The target is a DUF937 domain-containing protein.

Target sequence: MDIVADLMKLSGTGDNLTLISKAVGGDANAVRSALGMGLPMIVGSMATTAAKPDGAGVLTKMMAQAGGSSPLDNLSGFLGGSQAAAGPAMISTLFGSQLAPVQNAIAQKTGLPPETVGRVLAIAAPMVLAYLGKMMGGQKTDTAGLTGLLGEQSAAALAGSPDAAALMQQLTGAQPEAGSGGIAGMFKKMLGK

Starting binder sequence: DDDDDDKIRELREALRLNARAARRFRRRIRRDDGDGGGEAKMIAYRFLLHIQIILLQEYIKLL

Folding the sequences together gives this model.
């Protein structure tokens, strides 16, 4: 079970890609590429969120806002409905101060305007959350369950997407820690072998 | 405090599961030798370690 692979199949081809491309105002090939980078970034951001204080609660609220199943079963109805309006708030919460850098990096790779990438991400995030809600199957959404699932899904997504992996590495490295000579730097070197 | 005990238990389990996922992923990297995927797989592994650090920081705050 691979969230990113399944959603790329659902949203990156055929009628659904056409619907998304029209809704965001972008070329279908460029939108597909933006989804290919954006979905791994969203899953990775959710994994990070789940590990933080109250993050499981935040994700649980977002899964409830994604409204059960609507984006996965009826994309046209989702895009035309009020639940689509929650997407911008979801990506702001998930990415925080990293939202603009993510939008800009994807825009550079795809040729889309950053604003259009933002609209792609705002559609993609509810789809990931709806898929995650289905995978959890009504199970309790505690830190261990969410982090375990999202960690595995993030690693799979990044391993399969060199562009997303490079972007994620840039974003996690853009907040420099104490210099490479510190204790944290020593741990990173040891773990890197 | 009962809430802290539940949170500590949750974080300990999260740490255990994430460490297992990281070890499993690292083992796959050592078996795989494809040049096109090797760097992305190492980045994915480092991302799991990044998650581990966040979990440890939260766990330590509750001790």
């Amino acid at each position: 079970m691979d969230i990113v692979a399944d959603l790329m199949k659902l949203s990156g081809t055929g009628d659904n890609l056409t619907l998304i491309s029209k809704a965001v105002g972008g070329d279908a090939n460029a939108v597909r590429s933006a989804l290919g980078m954006g979905l791994p970034m969203i899953v990775g951001s959710m994994a990070t969120t789940a590990a933080k204080p109250d993050g499981a609660g935040v994700l649980t609220k977002m899964m409830a806002q994604a409204g059960g199943s609507s984006p996965l079963d009826n994309l046209s109805g989702f895009l035309g409905g009020s639940q689509a309006a929650a997407g911008p708030a979801m990506i702001s919460t998930l990415f925080g101060s990293q939202l603009a850098p993510v939008q800009n990096a994807i825009a550079q790779k795809t040729g889309l305007p950053p604003e259009t990438v933002g609209r792609v991400l705002a559609i993609a995030a509810p789809m990931v959350l709806a898929y995650l809600g289905k995978m959890m199957g009504g199970q309790k959404t505690d830190t261990a369950g969410l982090t375990g699932l999202l960690g595995e899904q993030s690693a799979a997504a990044l391993a399969g997407s060199p562009d997303a992996a490079a972007l994620m590495q840039q974003l996690t490295g853009a907040q420099p820690e104490a210099g490479s000579g510190g204790i944290a730097g020593m741990f990173k070197k040891m773990l890197g072998k | 405090d009962d809430d802290d005990d539940d949170k500590i238990r949750e974080l300990r389990e999260a740490l255990r599961l994430n460490a297992r996922a990281a070890r499993r992923f690292r083992r796959r990297i050592r078996r795989d030798d494809g040049d096109g995927g090797g760097e992305a797989k190492m980045i994915a592994y480092r991302f799991l370690l990044h998650i581990q650090i966040i979990l440890l920081q939260e766990y330590i705050k509750l001790l």

All structures and changes in binding described here are computational predictions, not experimental observations.

The first step combines F47H and Q52R, both in the binder's second helix, and is predicted to leave binding about the same. Phe47 lies against the target's Gly44, Ala47, Ser154, Leu158 and Met168. Histidine gives up Ala47 and Met168 but hydrogen-bonds to Ser154, which may compensate. Position 52 makes no lasting contact either way. The starting design remains the parent sequence.

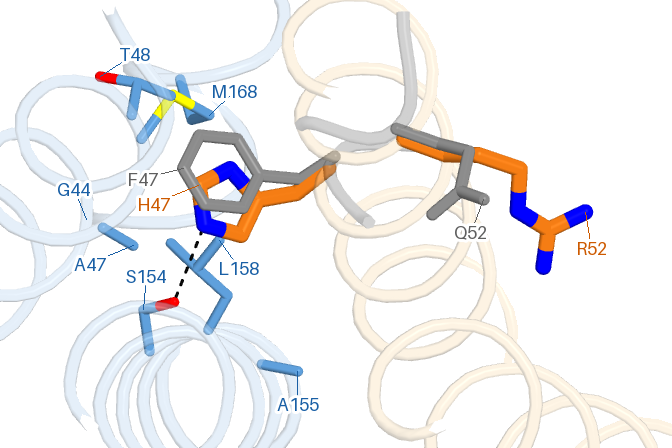
F47H and Q52R near target Gly44, Ser154 and Leu158, with old side chains gray, new ones orange and target residues blue. Throughout, dashed lines are the polar contacts of just the one model drawn; the description keeps to bonds found in a majority of the models.

F25Y with I43Q is expected to hurt. Tyr25, in the first helix, adds hydrogen bonds to the backbone of target Ala155 and Ala156, while Gln43 bonds to target Gln169 and the Ala166 backbone. However, the binder shifts, and its Leu17 leaves target Ala144. The new bonds may not repay the cost of stripping water from polar groups.

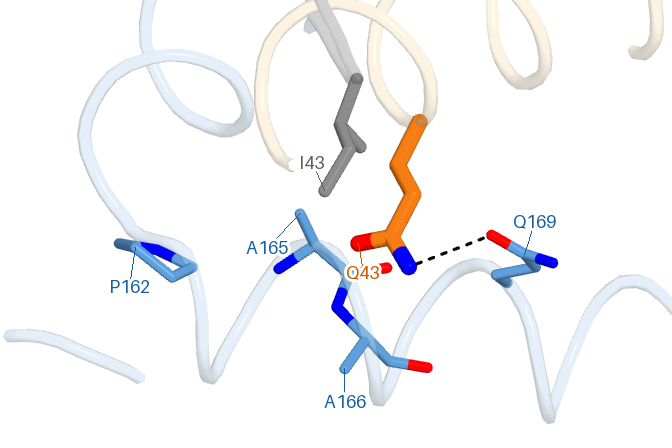
I43Q beside target Ala165, Ala166 and Gln169.

Together, A14D, R26E and L48M are predicted to diminish binding sharply, and no reliable complex emerges. In the parent sequence, Ala14 rests on target Thr143 and Ala144, Leu48 covers target Gly151 and Ala155, and Arg26 has no regular partner. Burying a charge at position 14 is a plausible cause, though the mutations cannot be separated.

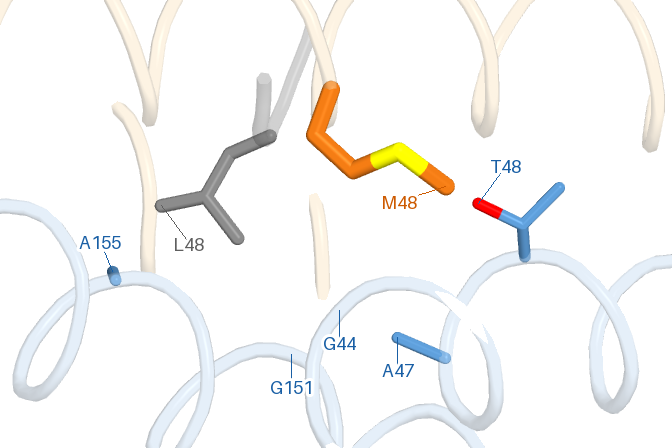
L48M, overlaid on the parent's pose, near target Gly151 and Ala155.

The combination of E10D, A14L and E58D is expected to hurt badly. The shorter Asp10 loses glutamate's hydrogen bond to target Thr143. Leu14 touches target Ala144 and Thr147 but no longer Thr143, and the binder's Glu13 comes away from Ala144. Asp58 still meets target Pro53, so the trouble seems to lie along the first helix.

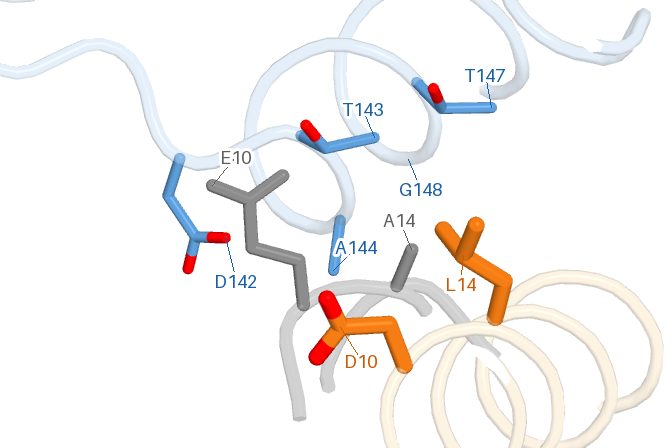
A14L and E10D beside target Asp142, Thr143, Ala144 and Thr147.

A large drop in binding is predicted for A14T with R26D, whose placement on the target is uncertain. Every replacement of Ala14 so far accompanies a heavy loss, suggesting little room against target Thr143 and Ala144. An acidic residue at position 26 could also contribute.

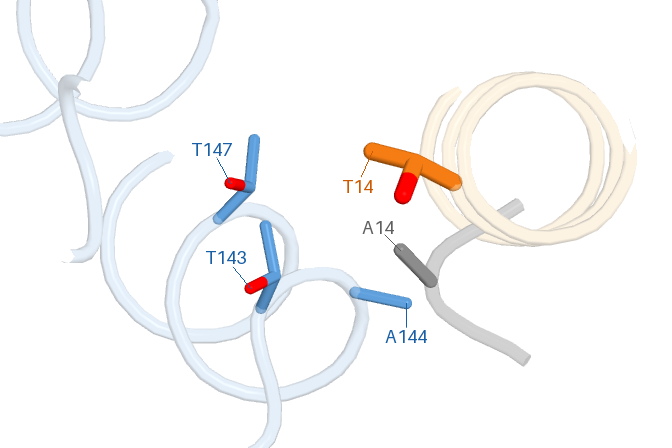
A14T near target Thr143, Ala144 and Thr147.

The next step pairs Y45F with I51F and is expected to hurt considerably. Position 45 stays off the interface. Phe51 keeps isoleucine's contacts with target Ala47 and Thr48 and extends to Thr147 and Gly151, but the binder's Glu10 and Leu17 lose their contacts with target Asp142 and Ala144, respectively. The bulky ring may disturb the seating of the first helix.

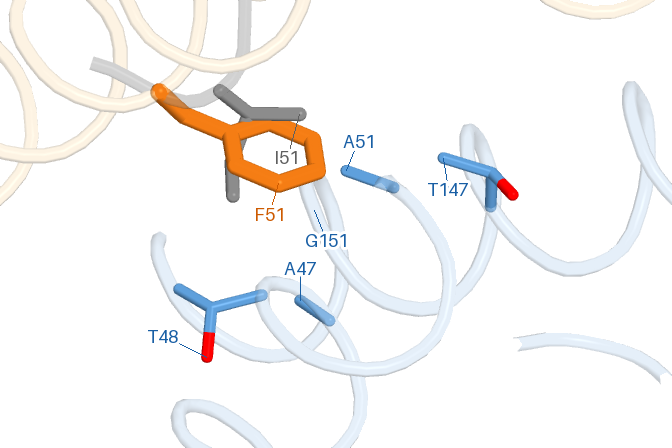
I51F among target Ala47, Thr48, Thr147 and Gly151.

R24S, I43K and R46P are predicted to diminish binding greatly, leaving no trustworthy model of the complex. They replace the arginine paired with target Glu152, the isoleucine against target Ala165 and Gln169, and the arginine bonded to Gln169. Proline lacks the backbone amide hydrogen a helix needs, making it a natural suspect.

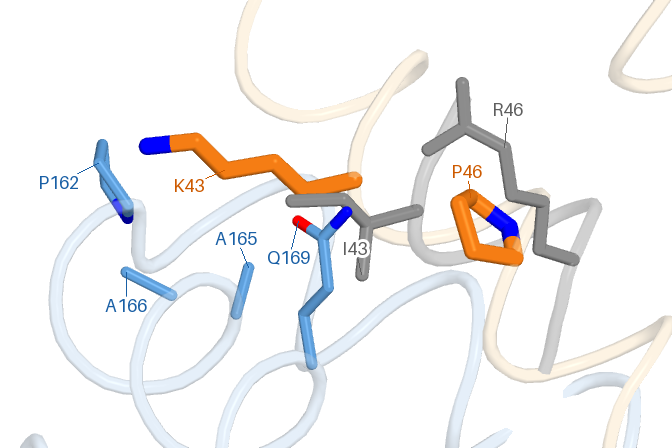
I43K and R46P near target Ala165 and Gln169.

K7D with R24S is expected to make little difference. Position 7 has no persistent contact before or after, and Ser24 gives up the salt bridge to target Glu152. That bridge therefore looks dispensable, although new contacts from the binder's Ile53, Leu55 and Leu56 may offset its loss. The parent sequence is still unchanged.

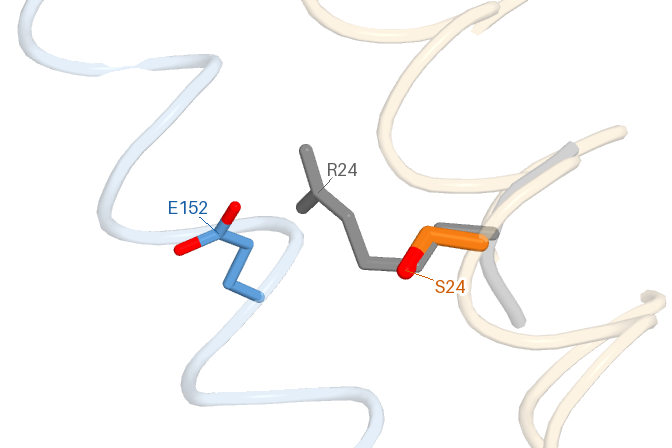
R24S beside target Glu152.

Combining F25M with Q52R is predicted to boost binding. Met25 covers the same target residues as phenylalanine, Ala155 and Ala159, while the binder's Leu17 moves from target Ala144 to Gly148. A flexible, unbranched chain may settle more easily on these small alanines. Arg52 remains without a partner, so methionine is the likelier contributor, though it is not tested alone. Both mutations enter the parent sequence.

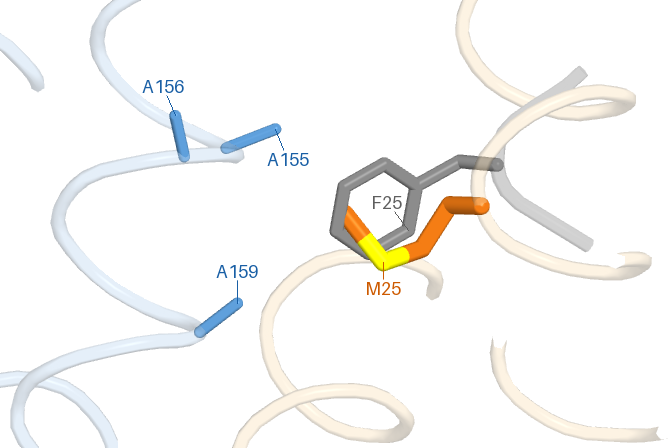
F25M against target Ala155 and Ala159.

The trio E13F, F47W and I54T is expected to hurt severely. Phe13 touches target Ala144, as glutamate does. Trp47 hydrogen-bonds to target Ser154 but loses Ala47, and Thr54 keeps target Ala51 while losing Lys52. An oversized ring at 47 and thinner nonpolar coverage at 54 are both possible explanations.

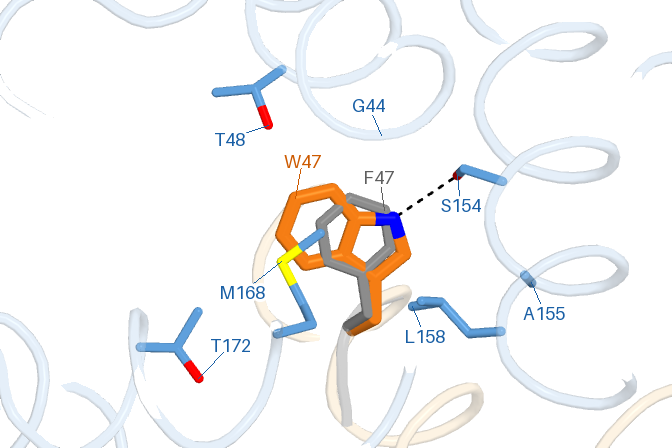
F47W among target Gly44, Ser154, Leu158 and Met168.

With R46Q and F47H, predicted binding is essentially unchanged. Gln46 loses the hydrogen bond to target Gln169 and only grazes Ile183 and Ala184. His47 again trades some packing for a bond to target Ser154, while the binder's Ile43 picks up target Met168. The exchange appears roughly even, and neither mutation is retained.

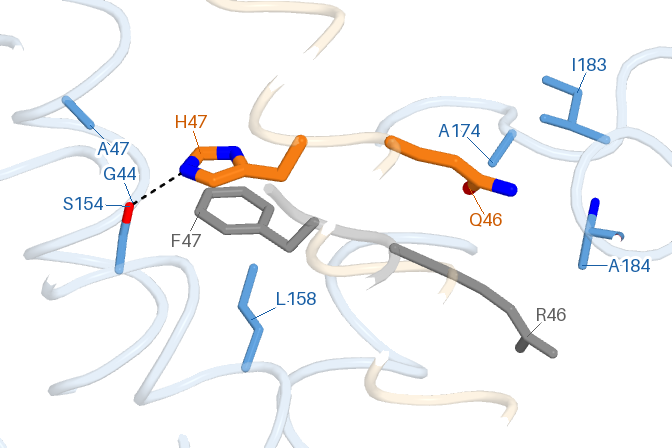
F47H and R46Q with target Ser154, Leu158, Ile183 and Ala184.

I43L, F47R and E58P together are predicted to diminish binding drastically, and the binder finds no dependable position. Arginine would bring a charge into the largely nonpolar site around target Leu158 and Met168. Proline could distort the helix where Glu58 meets target Pro53. Leucine at 43 is the mildest change, but its effect is unknown.

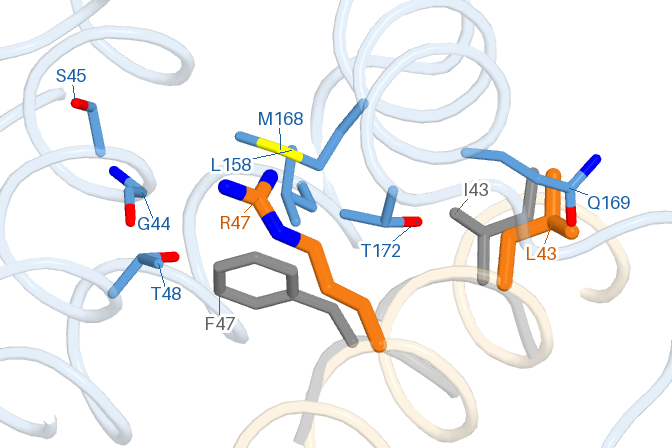
F47R and I43L, overlaid on the parent's pose, near target Leu158, Met168 and Gln169.

A step comprising R24S, G34D and I51F is expected to hurt. The salt bridge to target Glu152 disappears, and loop position 34 makes no stable contact. Phe51 again reaches target Thr147 and Gly151. The binder shifts, bringing its Lys7 to target Pro53 and costing Glu10 its hold on target Asp142 and the Thr143 backbone. This repeated disturbance points toward excess bulk at 51.

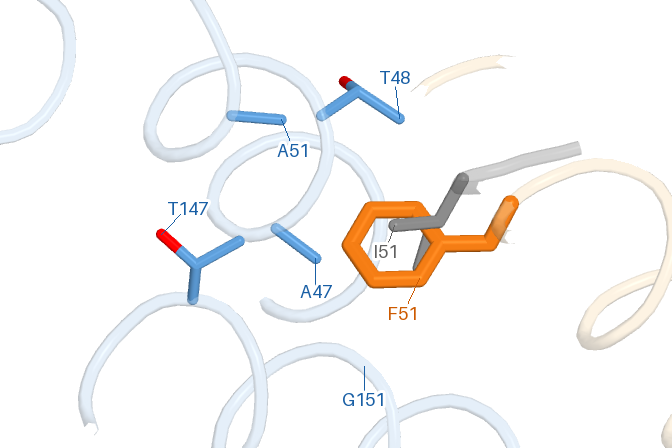
I51F near target Ala47, Thr48, Thr147 and Gly151.

Binding is predicted to diminish steeply with L17Q, M25I and F47M, for which no convincing arrangement is found. These mutations put a polar group where Leu17 meets target Gly148, introduce branching opposite target Ala155 and Ala159, and remove the ring beside target Leu158. Any of them could be responsible.

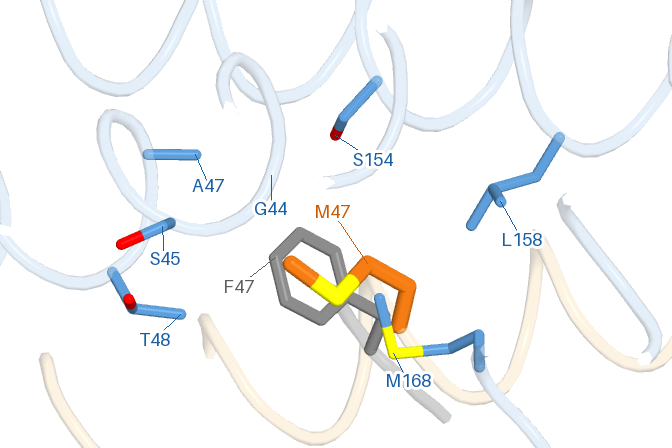
F47M among target Gly44, Ser154, Leu158 and Met168.

M25V with I54V is expected to hurt. Val25 loses target Ala159 and only brushes Ala155, whereas Val54 preserves the contacts with target Ala51 and Lys52. Insufficient reach at position 25 is the more apparent explanation.

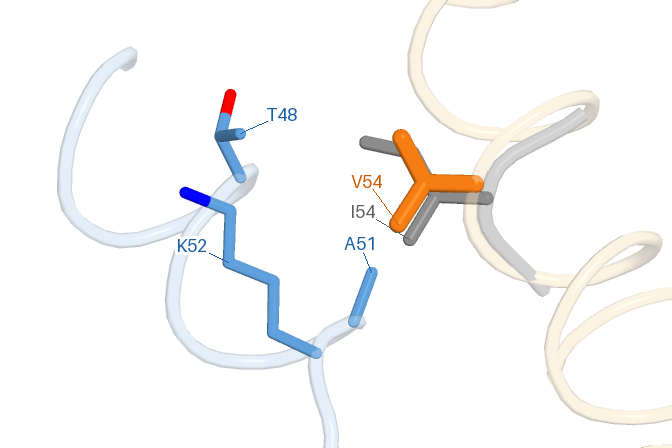
I54V beside target Thr48, Ala51 and Lys52.

Introducing F47H, I54L and E58Q is predicted to boost binding. His47 makes its familiar bond to target Ser154, and Leu54 adds target Thr48 to Ala51 and Lys52. Gln58 stays against target Pro53 and hydrogen-bonds to the backbone of Ala51 and Lys52, plausibly because its amide can donate to carbonyls as glutamate cannot. The binder's Lys7 also bonds to target Thr143. Since the earlier His47 variants were neutral, the gain probably owes more to positions 54 and 58. All three mutations are kept.

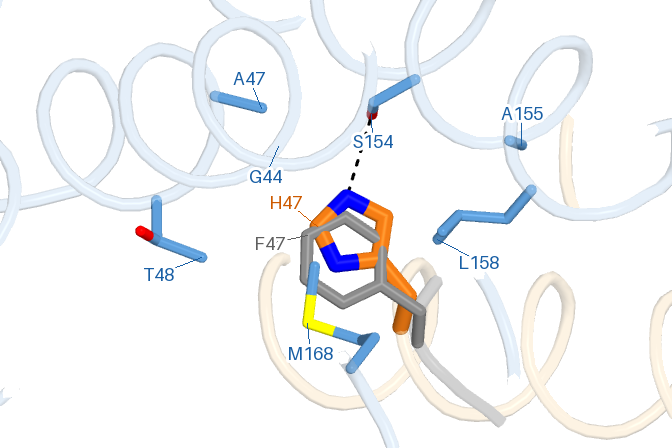
F47H among target Gly44, Ser154, Leu158 and Met168.

This is the best design overall. It carries F25M, F47H, Q52R, I54L and E58Q, has a confidently modelled interface, and is predicted to bind far better than the starting design.

Final binder sequence: DDDDDDKIRELREALRLNARAARRMRRRIRRDDGDGGGEAKMIAYRHLLHIRILLLQQYIKLL

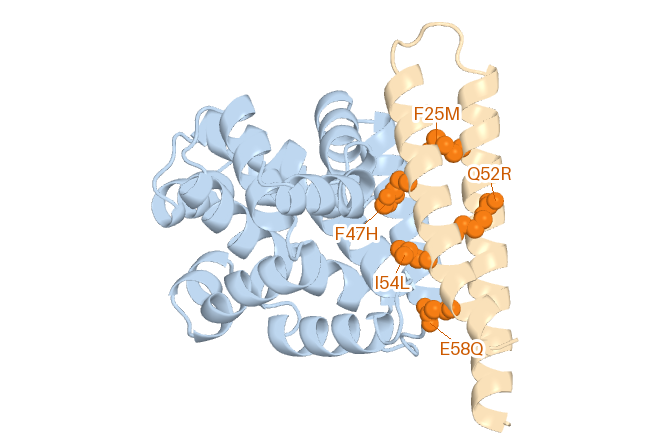
The final complex, with the target pale blue, the binder pale orange and side chains that differ from the start shown as orange spheres.

The predictions favor a binder whose two helices fit closely over a target surface rich in alanine and glycine. On the first helix, they favor Glu10 bonded to target Thr143, a small Ala14 against Thr143 and Ala144, nonpolar Leu17 at Gly148, and a long, flexible Met25 across Ala155 and Ala159. The salt bridge from binder Arg24 appears optional.

On the second helix, binder Ala40, Ile43, Ala44, Leu48, Ile51 and Leu55 supply nonpolar packing. Position 47 suits a modest ring, phenylalanine or histidine, beside target Ser154 and Leu158. Leucine at 54 and a neutral hydrogen-bond donor at 58 suit the target stretch from Thr48 to Pro53.

The predictions disfavor larger residues at binder position 14, phenylalanine at 51, tyrosine or beta-branched residues at 25, tryptophan, arginine or methionine at 47, and proline within the helix. Because the mutations come in groups, each of these preferences remains an inference.